# Antibody Mutations Against Single-Stranded DNA-Binding Protein

Target, single-stranded DNA-binding protein (residues unprefixed): MGKEVKIKDLKPGMDNITVKVRVLEASKPKVIQTRKGSRVISEALVGDETGRTRMTLWGRKAGSIKAGEVIRLKKAFVTAFRGVAQLNIGKQGEIVRLDDSEVVASNKIPENSPKAETSRRPYKRMPFKKFGGKGGRRE

Starting antibody Fv (heavy H: and light L: chains, each numbered sequentially): VH: QVQLQQSGAELARPGASVKLSCKATGYTFTKYAMQWVKQRPGQGMEWIGAIDTYDGDTRYTQKFKGKATLTADKSSSTAFMQLRSLASEDSAVYYCARGGQFVFGGTLYYWGQGTTLTVSS VL: QAVVTQESALTTSPGETVTLTCRSSTGAVTTSNYANWVQEKPDHLFTGLIGGTSNRRPGVPARFSGSLIGDKAALTITGAQTEDEAIYFCALNYNKIWVFGGGTKLTVL

Here is the predicted structure of the unmutated complex.
């Protein structure tokens, strides 16, 4: 199991983390084109009592959540998007539904988002091939 | 405190163009899209379009393609809407509203005070 | 283009619970329509109350709640106040294009 992290403490380069969040918004799946071909993603806005941020759901995870749900993300990873640390959940990740009471109500979730610091990312292993574009996922 | 301050009332002749402004304060301008809405008496509310203030990408309802042009100036935190080829049906109150965070959906929480446009012959 | 339909007018009394509805011509309203509820008070004073179906803007009184009821979006005011007399607009998103309903005039007597 990865370490449980609050939204305010997200930093680009984190991987294998656990985050507990309320889903504020969730989009339908869409197809994007990458150098490796078509990929399916969806987007969400998620938060906890410390802040909110964007999340990208990759592949089979796309479209699997909806607004109002309270979830635990396991094996999530963090990238930069427009100066903000965003969450990602992909093939290796898990989404677990939780009781509504485990995260504060949406009106108690601050608007602030964790900044993507310009410092280096931690490395745990070699990046897969090379880093994707904005919002891309390696692995 | 989020505030959207719109430019003052406009009086225009048919065929002219007008450029309306919406200055944002109290938040990071490039983090939220800016939306534009038209209200005419008896006609309700019409969404015109939105601009992603980060990269300038725009989206319009079909009716307003070619009529409205949305732009944004990051340095002044100001969004603009130009309306061209004005006609009497363009007389309305026009609002800017702060859109969703990072994404084009979401919320219509904060509104400007409106700009009244009168097109008269 | 889709048509969004609201009650034209509703009357309630202080302390009562009233529900305003928002119907889509394209079918059931879902969370992917990001339903928003916006209040208009005299002199063109617009205030967003609810976004993303059920997310209340911080600072909006708890008596306002948003939900899906059947195939419609709904705004419920639990314990209406005299200052809630206003026009309430629903807006639904269709693939990044917003469509407003005609507005519901709420009278509180």
């Amino acid at each position: 199991m990865g370490k449980e992290v609050k939204i305010k403490d997200l930093k680009p380069g984190m991987d294998n983390i656990t985050v507990k969040v309320r889903v504020l918004e969730a989009s339908k799946p869409k197809v994007i084109q990458t150098r490796k071909g078509s990929r399916v993603i969806s987007e969400a806005l998620v938060g906890d009592e410390t802040g909110r941020t964007r999340m990208t759901l990759w592949g089979r995870k796309a479209g699997s959540i909806k607004a109002g749900e309270v979830i635990r993300l396991k094996k999530a990873f963090v990238t930069a998007f427009r100066g903000v640390a965003q969450l990602n959940i992909g093939k290796q990740g898990e989404i677990v539904r939780l009781d509504d009471s485990e995260v504060v109500a949406s009106n108690k979730i601050p608007e602030n988002s964790p900044k993507a610091e310009t410092s280096r990312r931690p490395y745990k292993r070699m990046p897969f091939k090379k880093f994707g574009g904005k919002g891309g996922r390696r692995e | 405190q989020v505030q959207l301050q719109q430019s003052g009332a406009e009086l225009a002749r048919p065929g002219a163009s007008v450029k309306l402004s919406c200055k944002a304060t109290g938040y990071t301008f490039t983090k939220y899209a800016m939306q534009w809405v038209k209200q005419r008496p008896g006609q309700g509310m019409e969404w015109i379009g939105a601009i992603d203030t980060y990269d300038g990408d725009t989206r319009y309802t079909q009716k307003f393609k070619g009529k409205a042009t949305l732009t944004a100036d990051k340095s002044s935190s100001t969004a603009f809407m130009q309306l061209r080829s004005l006609a009497s049906e363009d007389s309305a109150v026009y609002y800017c509203a702060r859109g969703g965070q990072f994404v084009f959906g979401g919320t219509l929480y904060y509104w400007g005070q409106g700009t009244t446009l009168t097109v008269s012959s | 283009q889709a048509v969004v339909t609201q009650e034209s007018a509703l009357t309630t009394s202080p302390g009562e619970t009233v529900t305003l509805t928002c119907r889509s011509s394209t079918g059931a309203v879902t969370t992917s329509n990001y339903a928003n509820w916006v209040q208009e008070k005299p002199d063109h004073l617009f205030t967003g109350l609810i976004g993303g179906t059920s997310n209340r803007r911080p600072g909006v009184p708890a008596r306002f709640s948003g939900s899906l009821i059947g195939d419609k979006a709904a705004l419920t005011i639990t314990g209406a106040q005299t200052e809630d007399e206003a026009i309430y607009f629903c807006a639904l998103n269709y693939n990044k294009i917003w469509v407003f309903g005609g507005g519901t005039k709420l009278t509180v007597l």

All structures and effects here are computed predictions, with no laboratory measurement behind them.

## Round 1

Q: The starting antibody is the first template. What does L:S32D in CDR-L1 do?

A: The predicted effect is neutral, so the template stays. Aspartate rests against target K28 as serine does, forming no salt bridge despite its charge.

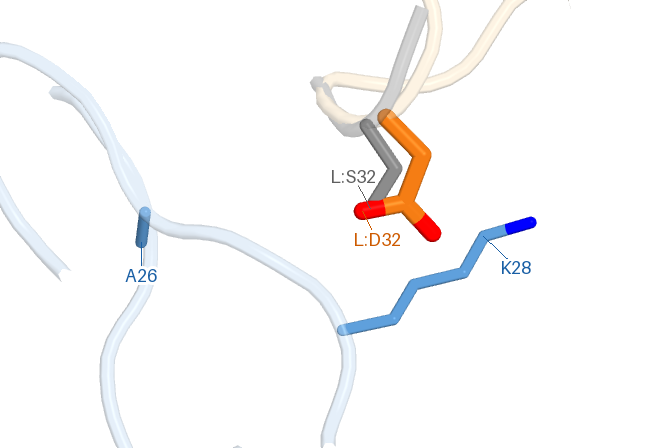
L:S32D beside target A26 and K28, with the old side chain gray, the new one orange and target residues blue. In every panel, a dashed line is a polar contact in that particular model; the text follows the consensus of the predictions, so the two can differ.

## Round 2

Q: How do H:D52E in CDR-H2 and L:S54F in CDR-L2 fare together?

A: Their predicted effect is strongly negative. In the template, H:D52 forms a salt bridge with R82, and L:S54 grazes S106. The variant cannot be placed reliably on the target. Either larger side chain might be responsible.

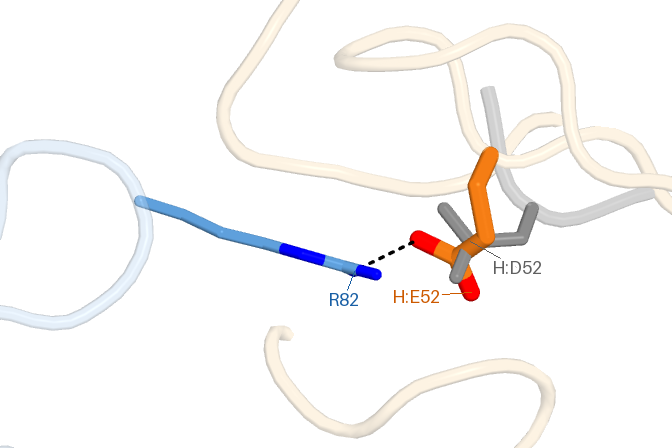
H:D52E with target R82.

## Round 3

Q: What follows from H:F102T in CDR-H3?

A: A large negative effect is predicted. Phenylalanine lies against L45, R54 and V84, while threonine yields no dependable binding arrangement. It is probably too small to cover this partly hydrophobic patch.

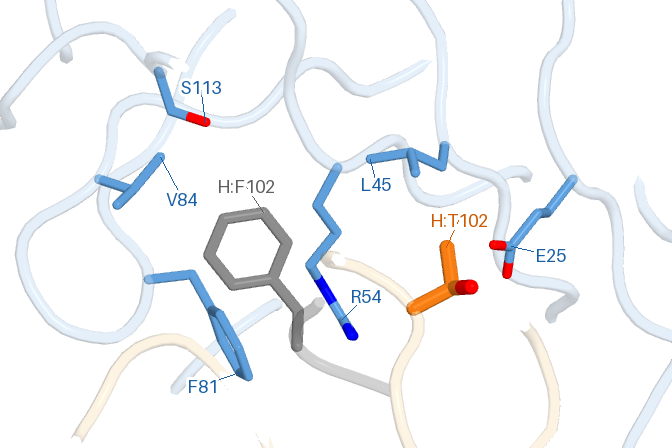
H:F102T overlaid on the template's pose, with target E25, L45, R54, F81, V84 and S113.

## Round 4

Q: What does H:G106E do in CDR-H3?

A: Its predicted effect is strongly negative. Glycine just reaches E25, and with glutamate no convincing complex emerges. Crowding, repulsion between the acids or lost backbone flexibility could each contribute.

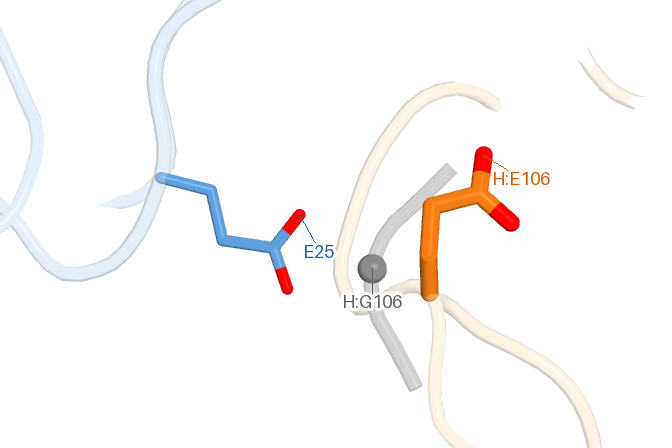
H:G106E with target E25.

## Round 5

Q: How does H:D52K in CDR-H2 fare?

A: The prediction is a strongly negative effect, leaving the antibody's placement uncertain. Lysine puts a positive charge where aspartate pairs with R82, likely turning attraction into repulsion.

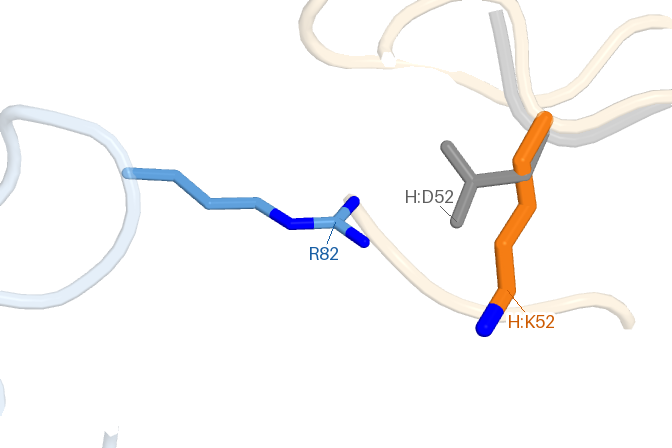
H:D52K overlaid on the template's pose, with target R82.

## Round 6

Q: What happens when H:T107S removes a methyl group from CDR-H3?

A: The predicted effect is positive, and this variant becomes the template. Both residues only brush E25. Elsewhere, L:N55 settles against L24, while H:Q101 loses its packing with R52 and its hydrogen bond to the E111 backbone. These contacts do not clearly explain the gain.

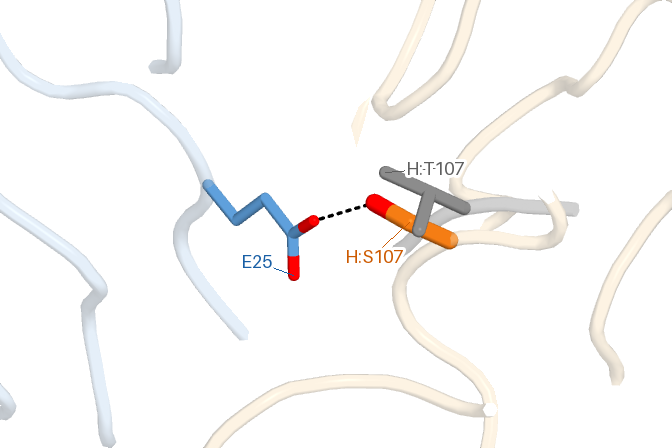
H:T107S with target E25.

## Round 7

Q: What comes of H:D55Q in CDR-H2?

A: A negative effect is predicted. Aspartate's salt bridge with R82 gives way to a hydrogen bond and packing, suggesting that this arginine prefers a charged partner to a neutral amide.

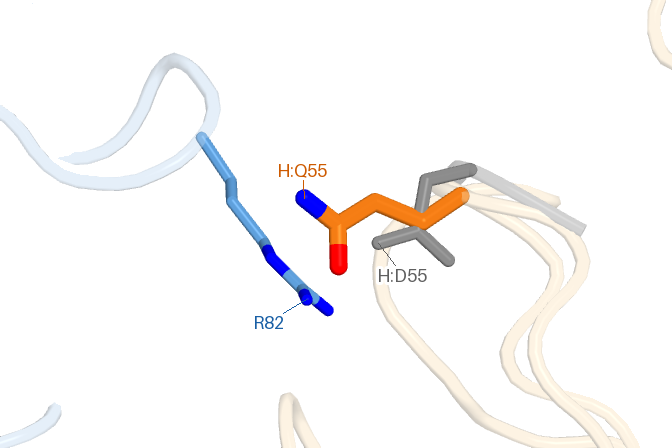
H:D55Q with target R82.

## Round 8

Q: L:T31V exchanges a hydroxyl for a methyl in CDR-L1. What results?

A: The predicted effect is negative. Threonine sits against A67, but valine holds no consistent target contact. The antibody shifts, and H:F102 leaves L45. Since threonine and valine are similar in size, the hydroxyl may help position the loop.

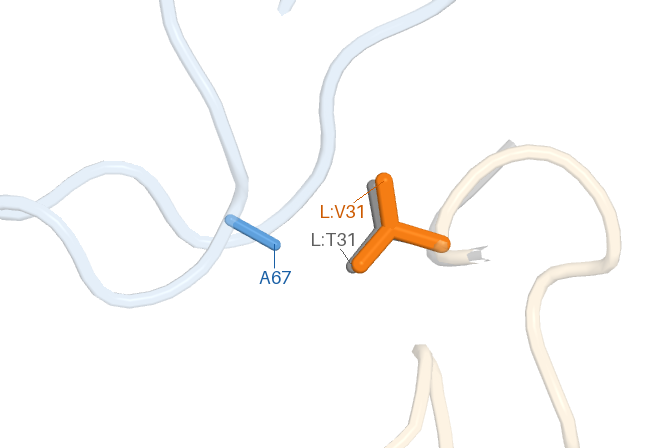
L:T31V with target A67.

## Round 9

Q: How does the template respond to H:F102Y in CDR-H3?

A: The effect is predicted to be negative. Phenylalanine here contacts L45, T53, R54 and F81. Tyrosine trades T53 for V84 and hydrogen-bonds to S113. The antibody moves, and H:F104 meets E25, E43 and A44. The added contacts do not explain the decline, though accommodating the hydroxyl may carry a cost.

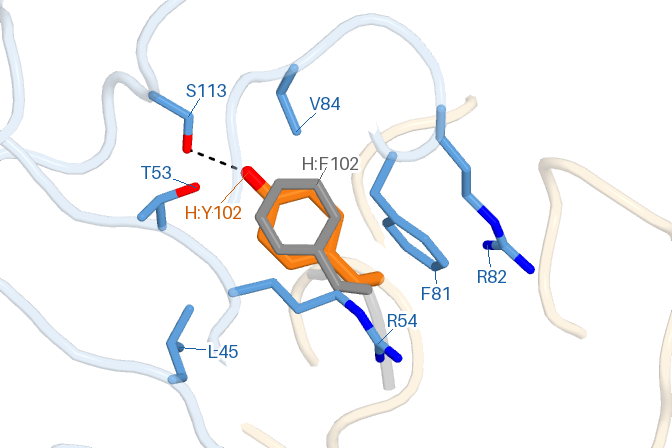
H:F102Y with target L45, T53, R54, F81, R82, V84 and S113.

## Round 10

Q: What does H:Q101F do in CDR-H3?

A: Its predicted effect is positive, and it joins the template. Glutamine hydrogen-bonds to S113, whereas phenylalanine nestles against L45, T53 and S113, plausibly burying more nonpolar surface. Hydrogen bonds form from H:K31 to S113 and from the H:G106 backbone to E25, and H:F104 meets E43. H:Y32 loses its hydrogen bond to E111.

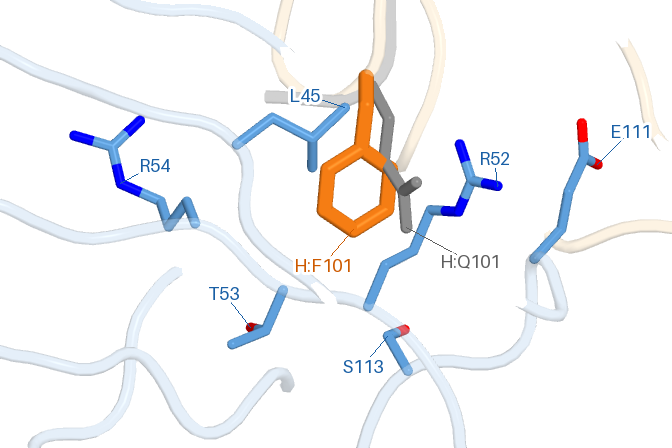
H:Q101F with target L45, R52, T53, R54, E111 and S113.

## Round 11

Q: What happens with L:S32G and L:Y34D together in CDR-L1?

A: The pair has a large negative predicted effect. Glycine skims K28 as serine does. L:D34 gains a salt bridge with K28 but gives up tyrosine's packing against E25 and hydrogen bond to the A26 backbone. The antibody shifts, bringing H:R98 near the likewise positive R52. H:G106 loses its bond to E25, and L:N55 its packing with L24 and S106. Losing tyrosine seems the likelier cause, but neither mutation is tested alone.

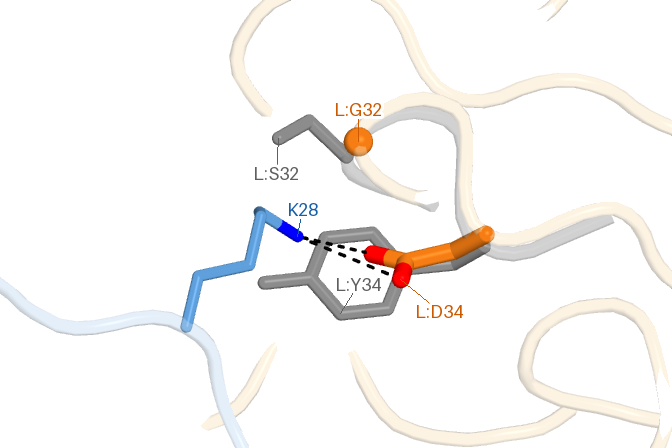
L:Y34D and L:S32G with target K28, the template overlaid on the new pose.

## Round 12

Q: How do L:S32F in CDR-L1 and L:N95D in CDR-L3 fare?

A: A positive effect is predicted, and both enter the template. Where serine hardly reaches K28, phenylalanine spreads over A26, S27 and K28. Neither L:N95 nor L:D95 contacts the target consistently, and the H:G106 backbone bond to E25 disappears. The ring's packing is a plausible explanation, although the two contributions cannot be separated.

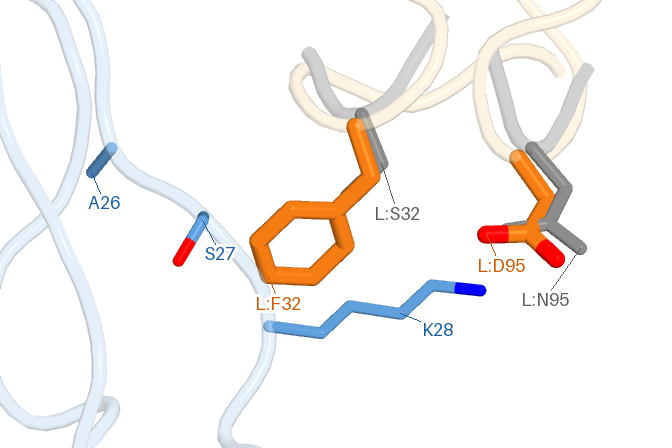
L:S32F and L:N95D with target A26, S27 and K28.

## Round 13

Q: What do L:S54G and L:R56N do in CDR-L2?

A: Their predicted effect is neutral, and neither is kept. Glycine grazes S106 like serine. Asparagine preserves arginine's packing against N107 and its backbone hydrogen bond to S106, suggesting that these contacts need no long, charged side chain.

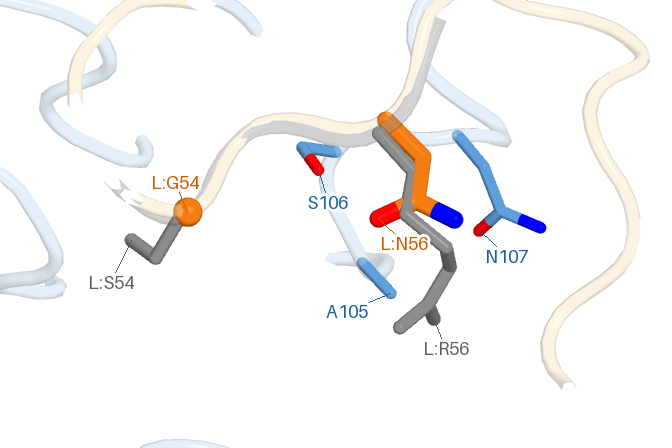
L:R56N and L:S54G with target A105, S106 and N107.

## Round 14

Q: What results from L:Y34H in CDR-L1 with L:S54D in CDR-L2?

A: Together their predicted effect is negative. Histidine only brushes E25 and A26, lacking tyrosine's packing and hydrogen bond, and aspartate loses serine's faint contact with S106. L:R56 lets go of S106 and N107, L:N55 trades packing against L24 for a hydrogen bond to S106, and L:K96 approaches the similarly charged K30. Either mutation could drive the decline.

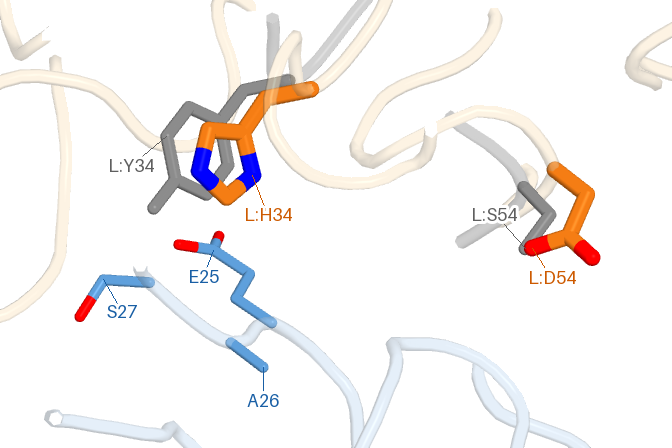
L:Y34H and L:S54D with target E25, A26 and S27.

## Round 15

Q: With H:F101 now beside it, how does H:F102Y fare?

A: The predicted effect is again negative. Both rings contact F81, R82 and V84. Tyrosine adds a hydrogen bond to the R82 backbone, and H:F104 gains packing with E25, A26 and S27. Contacts alone do not explain this result; stripping water from the hydroxyl may cost more than its bond returns.

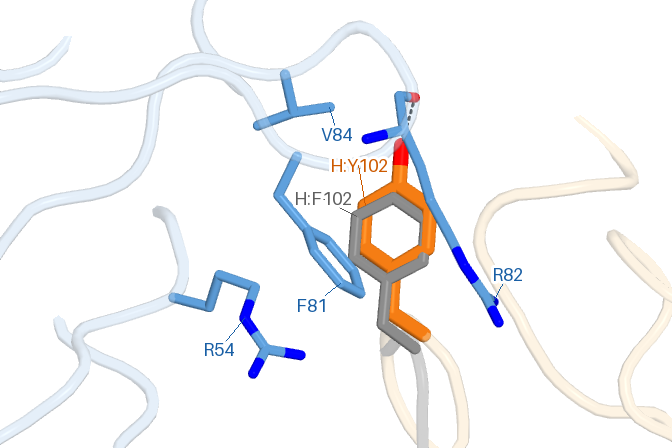
H:F102Y with target R54, F81, R82 and V84.

## What the predictions favor

The best design comes from round 12 and carries H:Q101F, H:T107S, L:S32F and L:N95D. Their combined predicted effect is strongly positive relative to the start, and the interface is modelled with confidence.

Final sequence: VH: QVQLQQSGAELARPGASVKLSCKATGYTFTKYAMQWVKQRPGQGMEWIGAIDTYDGDTRYTQKFKGKATLTADKSSSTAFMQLRSLASEDSAVYYCARGGFFVFGGSLYYWGQGTTLTVSS VL: QAVVTQESALTTSPGETVTLTCRSSTGAVTTFNYANWVQEKPDHLFTGLIGGTSNRRPGVPARFSGSLIGDKAALTITGAQTEDEAIYFCALNYDKIWVFGGGTKLTVL

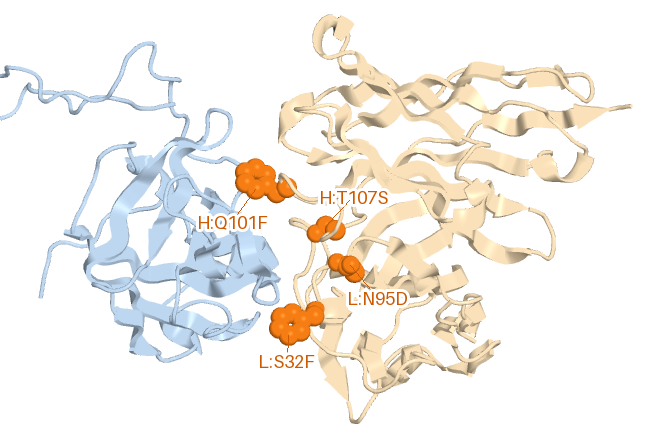
The whole final complex, with the target pale blue, the antibody pale orange and side chains that differ from the start as orange spheres.

On the heavy chain, the predictions favor phenylalanines H:F101 and H:F102, which together cover L45, T53, F81 and V84, and the acids H:D52 and H:D55 paired with R82. Small residues suit H:G106 and H:S107 near E25. H:R98 pairs with E111 and H:K31 hydrogen-bonds to S113, though neither is tested by mutation.

On the light chain, the favored design lays aromatic L:F32 and L:Y34 along E25 to K28, although the evidence for both comes from paired mutations. L:T31 is preferred to valine beside A67. L:N55 and L:R56 together hold L24, S106 and N107, with asparagine tolerated in place of L:R56.

The predictions argue against neutralizing or reversing the acids facing R82, putting glutamate at H:G106 and, less certainly, replacing L:Y34. At H:F102, they favor the plain nonpolar ring over both threonine and tyrosine, even when tyrosine adds a hydrogen bond.